Client: The target is Doc toxin, the death on curing protein from Pseudomonadota: MTSAVQWEKQAQADREAIFRYLYKEAGLAVASATDDRFVSMADILQDNPQAGVKAGKTEKQRKLVVPRFPFIIVYAVEEQVVRILRVLHTSRKIAGHYRKS

The starting nanobody, numbered sequentially along its chain, is: QVQLQESGGGLVQAGGSLRLSCAASGHTSNILAIGWFRQAPGKEREFVGAIIWRFGITSYADSVKDRFTISRDNAKNTVYLEMNNLKPEDTAVYYCAAALNPTSPLSRPEKYNYWGQGTQVTVSS

Computed backbone of the complex, before any changes:
Amino acid sequence: MTSAVQWEKQAQADREAIFRYLYKEAGLAVASATDDRFVSMADILQDNPQAGVKAGKTEKQRKLVVPRFPFIIVYAVEEQVVRILRVLHTSRKIAGHYRKS
Amino acid sequence: QVQLQESGGGLVQAGGSLRLSCAASGHTSNILAIGWFRQAPGKEREFVGAIIWRFGITSYADSVKDRFTISRDNAKNTVYLEMNNLKPEDTAVYYCAAALNPTSPLSRPEKYNYWGQGTQVTVSS
């Protein structure tokens, strides 16, 4: 069963913000490779929407840790659609008072 | 394995406008940035501006900021340089260039792997 992957507006904004930061701090090659990793991790969800762990208040929301990188992908599983909700740095808290540094 | 072709150059009166095009072909999926450079007679090649392919992030040399705009056609592998309020000192051959593995900064010509043949822009008073 293959699901379509949809990047929500906020997730696209997260990707751009991370890209701009990494470009400034580490250069274009690093920024591009990092965003490529986000895309490849999201592509895994097409065939394996259960790859992440359950997260949040709903049964459909999950998070996927990006291996060896300090990022997580927050997504929701719906019929035939995986919606990528956020891409967040792991050292920035998602719950409580520290949403979106 | 990337070919770049500039077009749109010509003669224009001071204060006028001109739009240059840079058409990319070949292995364009590997392009990370497109830069515009210019070279006037007797001068060194000068950075004009660049667009980062991902997210369309632009940057410009101070001398052309607020007069020049770089954009990308969503449906084509084509980048544009819109030049407004042109001055005689903008007279030069304009080149587009593609970077496949750039390190910062994009203003340095040695960071670009492929270059177009150039198009002449002449601004008369």
């Amino acid at each position: 069963m293959t699901s379509a992957v949809q990047w929500e507006k906020q997730a696209q904004a997260d990707r751009e913000a991370i890209f701009r930061y990494l470009y400034k701090e580490a250069g274009l090659a690093v920024a591009s490779a990092t965003d490529d990793r986000f895309v490849s991790m999201a592509d895994i969800l097409q065939d394996n929407p259960q790859a992440g762990v359950k997260a949040g208040k709903t049964e459909k929301q999950r998070k996927l840790v990006v291996p060896r990188f300090p990022f997580i992908i927050v997504y929701a599983v719906e019929e035939q659609v995986v919606r990528i909700l956020r891409v967040l740095h792991t050292s920035r808290k998602i719950a409580g008072h520290y949403r979106k540094s | 394995q990337v070919q770049l072709q500039e077009s749109g150059g010509g003669l224009v009166q001071a204060g006028g406008s001109l739009r240059l095009s840079c058409a990319a072909s070949g292995h364009t999926s590997n392009i990370l940035a497109i830069g515009w450079f210019r070279q006037a007679p007797g001068k060194e090649r000068e950075f004009v501006g660049a667009i980062i392919w991902r997210f369309g992030i632009t940057s410009y040399a101070d001398s052309v900021k607020d007069r020049f705009t770089i954009s990308r056609d969503n449906a084509k592998n084509t980048v544009y340089l819109e030049m407004n309020n042109l001055k005689p000192e903008d007279t030069a051959v304009y080149y587009c260039a593609a970077a496949l593995n750039p390190t910062s900064p994009l203003s340095r010509p040695e960071k670009y792997n492929y270059w177009g043949q150039g198009t002449q822009v002449t601004v008369s008073s």

Consultant: Nothing here is measured, as all structures and effects on binding are predictions.

Client: Binder R54, in CDR2, packs against target F19 and D35, hydrogen-bonds to the S32 backbone and forms salt bridges with D35 and D36. Would R54P strengthen the grip?

Consultant: No, the predicted grip weakens, with no reliable pose. Proline cannot pair with the aspartates and may distort the loop.

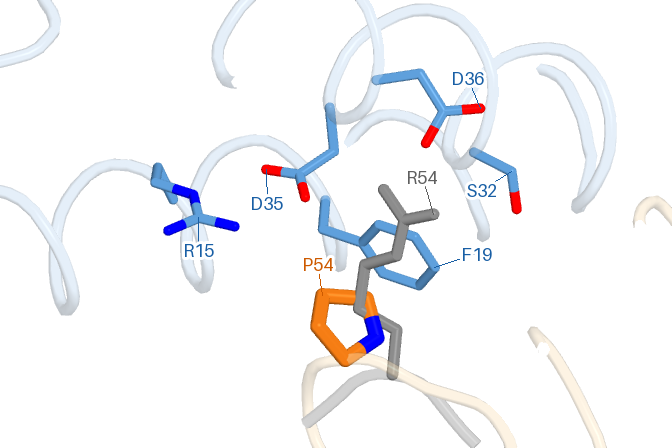
R54P near target F19, D35 and D36, with the old side chain gray, the new one orange and target residues blue. The close-ups each come from a single predicted structure, whose polar contacts are dashed; a bond that most other predictions lack is treated as absent in the text.

Client: Binder I57, also in CDR2, rests on target F19 and R20. Is it correct that I57E outperforms the running best?

Consultant: Incorrect; it is predicted to underperform, and its placement is uncertain. Glutamate might pair with R20, but losing nonpolar contact with F19 probably costs more.

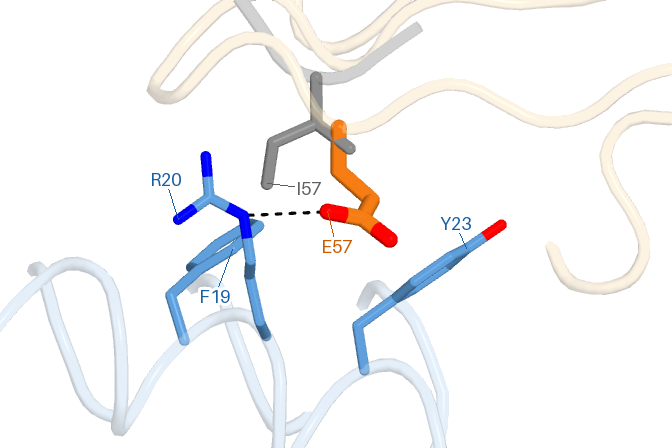
I57E near target F19, R20 and Y23.

Client: Binder R54 pairs with the target aspartates, while S104 in CDR3 grazes target Y23, G27 and L28. Would R54K+S104N bind better or worse?

Consultant: Better, by prediction, making it the running best. K54 keeps both salt bridges and packs against target F19, S32 and D35, though it loses the backbone hydrogen bond and lies near positively charged R15. N104 settles against Y23. Either mutation could account for the gain.

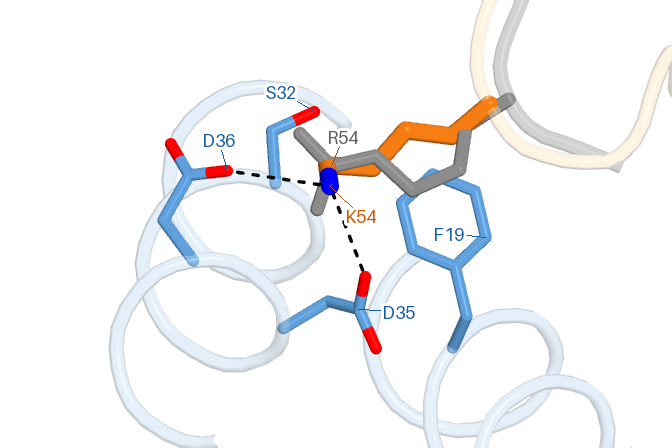
R54K near target F19, S32, D35 and D36.

Client: Binder I57 contacts target F19 and R20, and N101 in CDR3 brushes target A29. Would I57Q+N101W bind less well?

Consultant: Yes, far less well in the prediction, with no dependable pose. A polar residue beside F19 or a bulky tryptophan could be responsible.

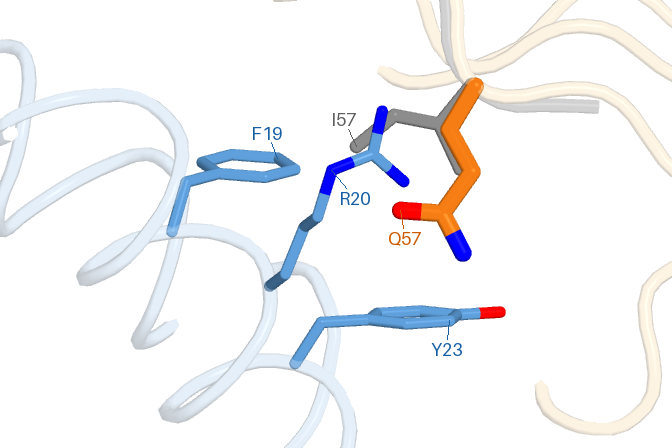
I57Q near target F19, R20 and Y23.

Client: Does I57T alone, at that contact with target F19 and R20, undermine the running best?

Consultant: Yes, it undermines predicted binding. Threonine keeps R20 but loses F19, suggesting that this position needs isoleucine's nonpolar reach.

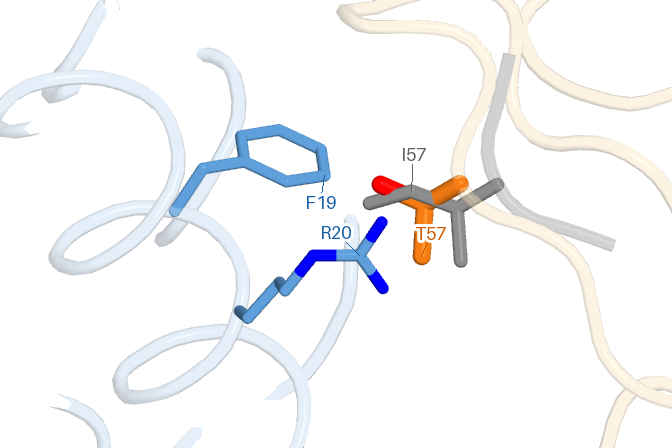
I57T near target F19 and R20.

Client: Binder F55, in CDR2, lies against target R15, E16, F19 and D35. Is F55L an improvement or a regression?

Consultant: A large predicted regression, without a trustworthy pose. Leucine is hydrophobic too, so the size and flat shape of the ring probably matter.

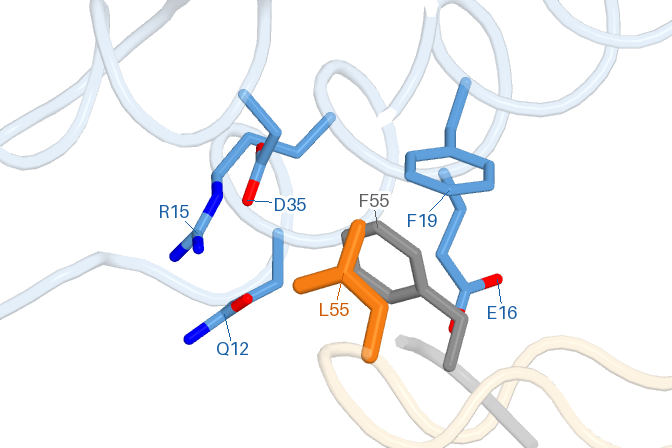
F55L near target R15, E16, F19 and D35.

Client: Binder K54 bridges to target D35 and D36 and touches F19 and S32. Would K54L tighten the hold?

Consultant: No, the modelled hold loosens. Leucine still packs against F19 and D35, but both salt bridges vanish. Positive charge appears worth having here, even with target R15 nearby.

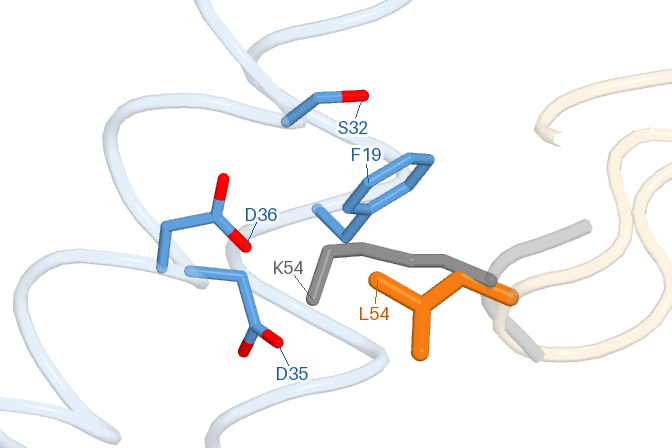
K54L near target F19, S32, D35 and D36.

Client: Binder L32, in CDR1, now touches target L28 and S32, and F55 covers target R15, E16, F19 and D35. Is it correct that L32F+F55L outperforms the running best?

Consultant: Incorrect; predicted binding falls far short, and the pose is unresolved. F55L alone causes a large drop, so this says little about L32F.

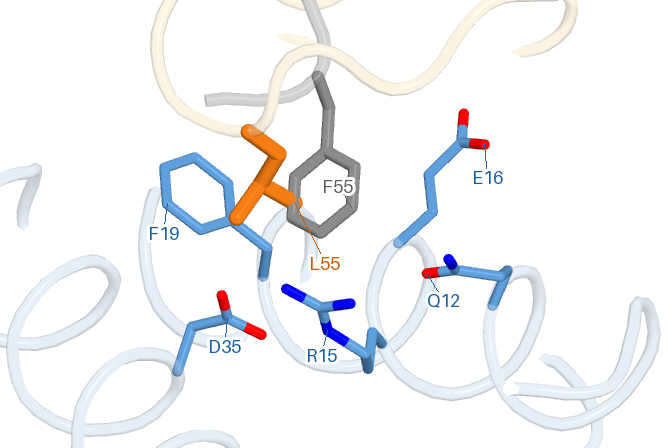
F55L near target R15, E16, F19 and D35.

Client: Binder L32 and P102, the latter in CDR3, both contact target L28. Would L32I+P102R bind better or worse?

Consultant: Neither; the prediction is about the same, so it is not carried forward. I32 keeps L28, while R102 packs against target A29 and S32 and forms a salt bridge with D36. Binder N104 gains contact with target G27 and a hydrogen bond to the L28 backbone, but binder I32 and K54 both lack contact with target S32. Gains and losses may cancel.

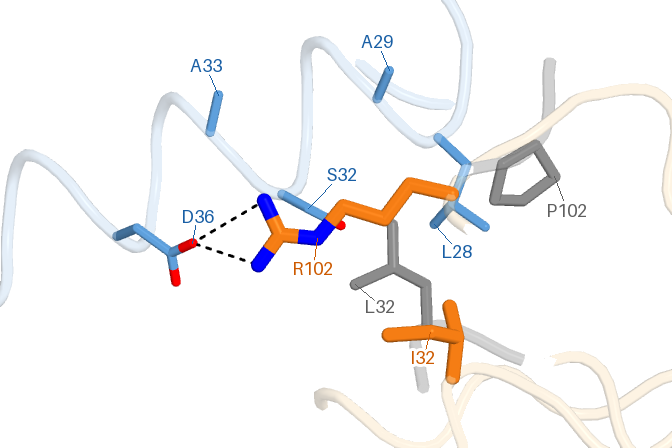
L32I+P102R near target L28, A29, S32 and D36.

Client: Binder L32 touches target L28 and S32, and L106 in CDR3 also leans on L28. Would L32P+L106Y bind less well?

Consultant: Yes, less well, as computed. P32 makes no lasting contact, and Y106 lies against target Y23 instead. Losing two nonpolar contacts with L28 is a plausible cause.

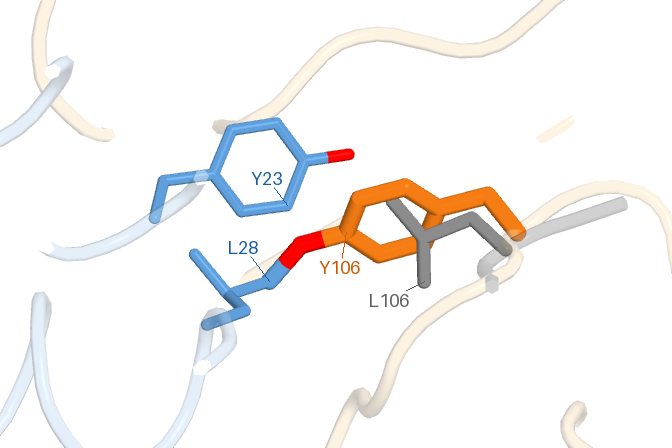
L106Y near target Y23 and L28.

Client: Binder N101 skims target A29, and N104 rests on target Y23. Does N101D+N104V undermine the running best?

Consultant: No, it is predicted to keep pace, and the running best stays. Neither new residue holds a steady target contact, which suggests the old contacts contribute little.

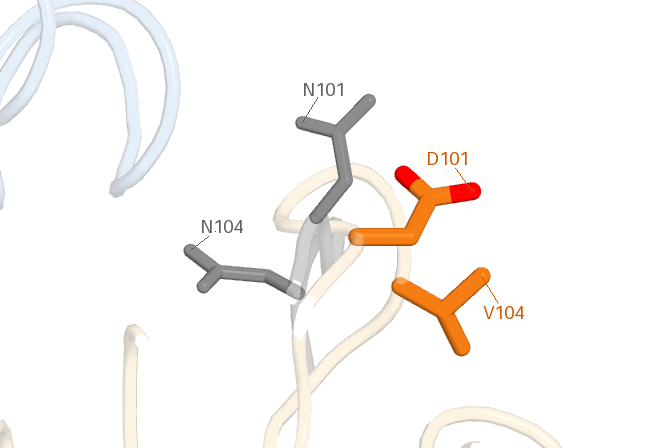
N101D+N104V, with the old binder laid onto the new pose and no target residue close enough to draw.

Client: Binder N30, in CDR1, has no steady contact, while L32 touches target L28 and S32. Is N30R+L32I an improvement or a regression?

Consultant: A predicted improvement, and it becomes the running best. R30 makes no stable contact either, and I32 keeps only L28. Binder N104 gains a hydrogen bond to the target's L28 backbone, while K54 leaves target S32. That bond may help, but it also appears with L32I+P102R for no net gain, so the cause remains open.

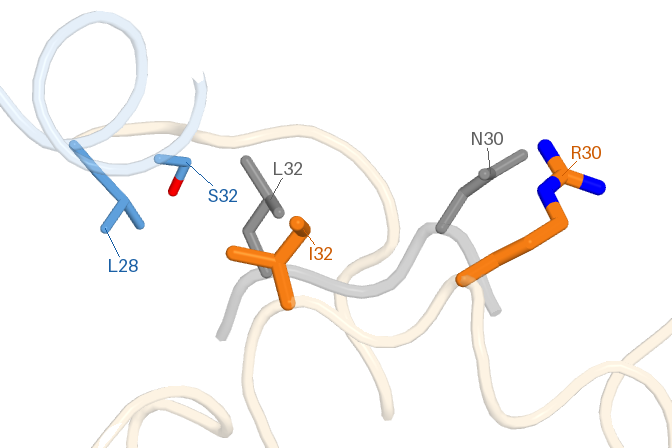
N30R+L32I near target L28 and S32.

Client: Binder A99, in CDR3, makes no regular contact with the target. Would A99M strengthen the grip?

Consultant: Yes, it strengthens predicted binding and is carried forward. M99 only grazes target L28, and binder L106 loses its packing there, so the contacts hardly explain the gain. Methionine might fill space that supports the loop.

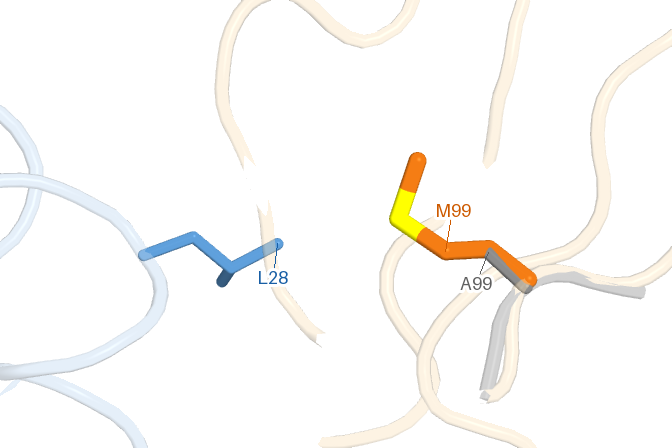
A99M near target L28.

Client: Binder I32 sits against target L28. Is it correct that I32V outperforms the running best?

Consultant: Incorrect; predicted performance is on par, and I32 stays. Valine still reaches L28, so one carbon fewer seems tolerable.

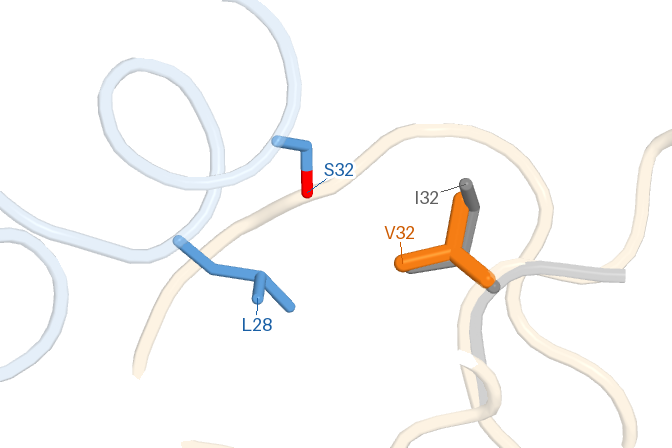
I32V near target L28 and S32.

Client: Binder K54 touches target F19 and pairs with D35 and D36, while P105 in CDR3 has no steady contact. Would K54R+P105L bind better or worse?

Consultant: Worse, by prediction. R54 keeps the salt bridges and regains the hydrogen bond to the target's S32 backbone, while L105 makes no lasting contact. Those contacts don't explain the loss. Removing proline may loosen CDR3, but the two mutations cannot be separated.

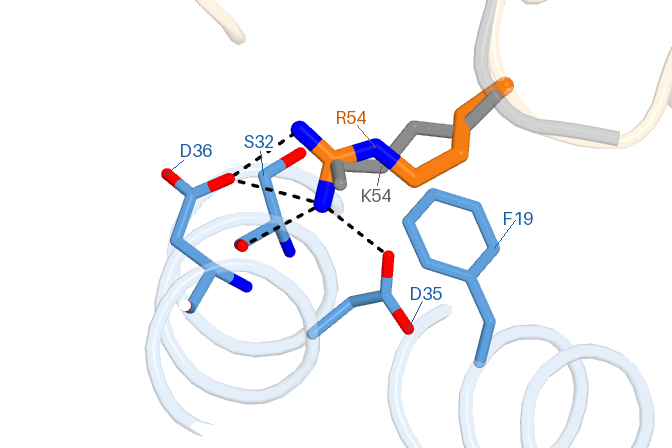
K54R near target F19, S32, D35 and D36.

Client: Would I32G, at the binder's contact with target L28, bind less well?

Consultant: Yes, it is expected to bind less well. G32 loses L28, and binder P102 loses a contact with target A29, although binder K54 regains target S32 and L106 regains L28. Since valine is tolerated, position 32 probably needs enough nonpolar side chain to reach L28.

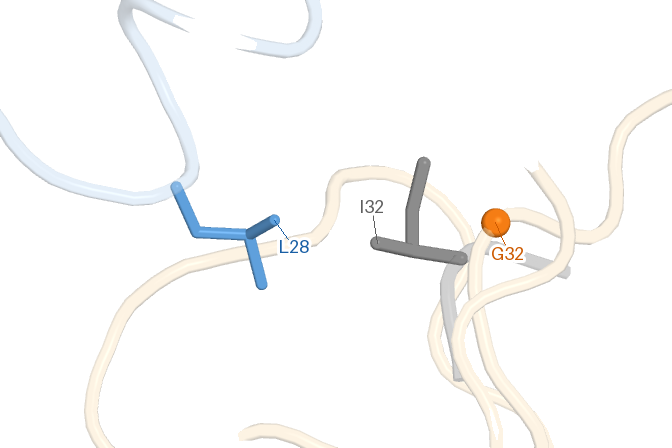
I32G near target L28.

Client: Binder L106 now only brushes target Y23 and L28. Does L106Y alone undermine the running best?

Consultant: Yes, predicted binding suffers greatly. Y106 packs against Y23, so the new contact does not explain the drop. The larger ring may disturb how CDR3 sits.

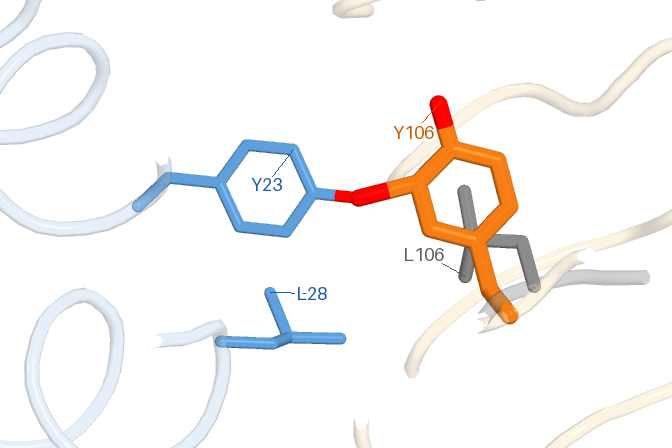
L106Y near target Y23 and L28.

Client: Binder F55 contacts target R15, E16, F19 and D35, and N104 hydrogen-bonds to the target's L28 backbone. Is F55Y+N104F an improvement or a regression?

Consultant: A large regression in the prediction, with no credible pose. Tyrosine's hydroxyl may fit poorly, or F104 may crowd the interface and forfeit the hydrogen bond. Neither mutation is isolated.

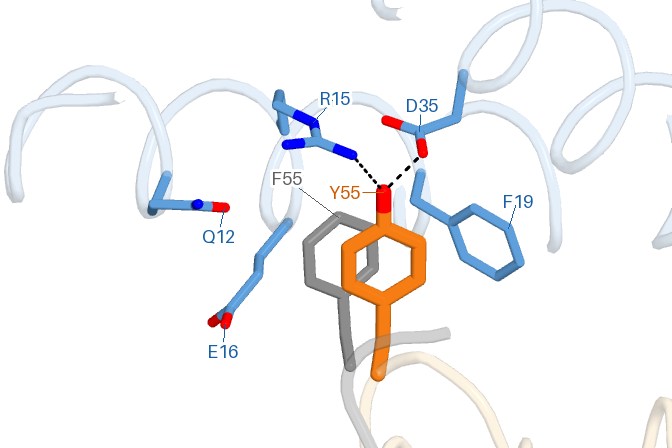
F55Y near target R15, E16, F19 and D35.

Client: Starting from those same contacts, would F55S+N104Y strengthen the grip?

Consultant: No, the predicted grip is far weaker, and the binder cannot be placed reliably. Serine removes the ring, a likely cost given F55L, though Y104 may contribute.

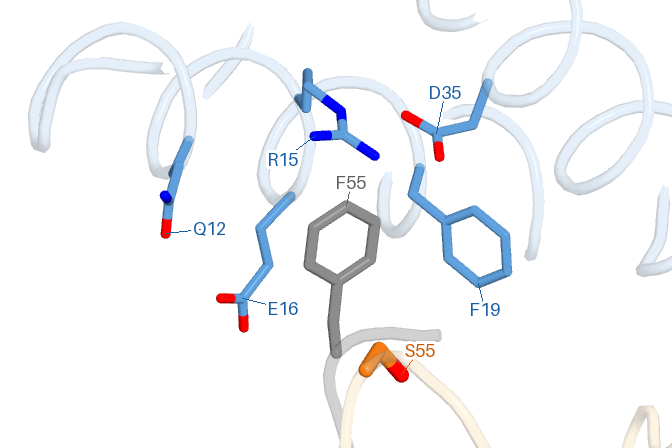
F55S near target R15, E16, F19 and D35, with the mutant laid onto the earlier design's pose.

Client: Which design comes out best overall?

Consultant: The one carrying N30R+L32I+R54K+A99M+S104N. It is predicted to bind far better than the start, with moderate confidence in its interface: QVQLQESGGGLVQAGGSLRLSCAASGHTSRIIAIGWFRQAPGKEREFVGAIIWKFGITSYADSVKDRFTISRDNAKNTVYLEMNNLKPEDTAVYYCAAMLNPTNPLSRPEKYNYWGQGTQVTVSS

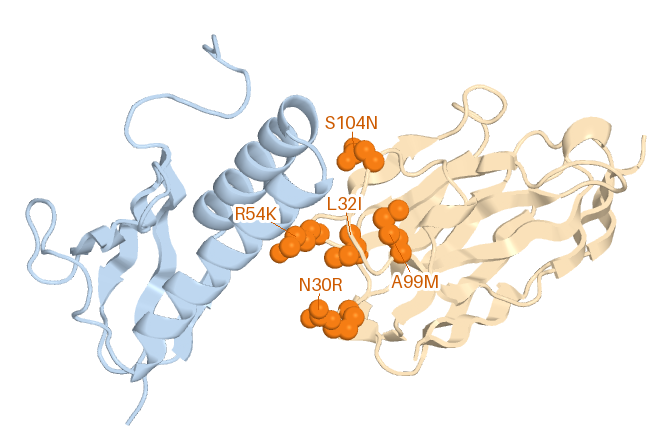
The whole final complex, with the target pale blue, the binder pale orange and side chains that differ from the start as orange spheres.

Client: What does this target want from a binder?

Consultant: The predictions favor a CDR2 that covers the helical surface around target F19. That means phenylalanine at binder position 55, isoleucine at 57 and a positive charge at 54 to meet target D35 and D36. Lysine serves there, though it is never compared with arginine alone. Binder I52, never varied, spans target F19, Y23 and L28.

Around target L28, they favor a branched nonpolar residue at binder position 32, isoleucine or valine, and methionine at 99. In the best design, binder P102 touches target L28 and A29, and N104 hydrogen-bonds to the L28 backbone, though both can be replaced in mutants that keep pace. Binder R30 comes with a gain but has no clear role.

They argue against replacing F55, putting polar residues at 57, removing the charge at 54, or using glycine at 32 or tyrosine at 106. Every mutant with a new aromatic residue in CDR3 also has weaker predicted binding, although only L106Y is tested alone.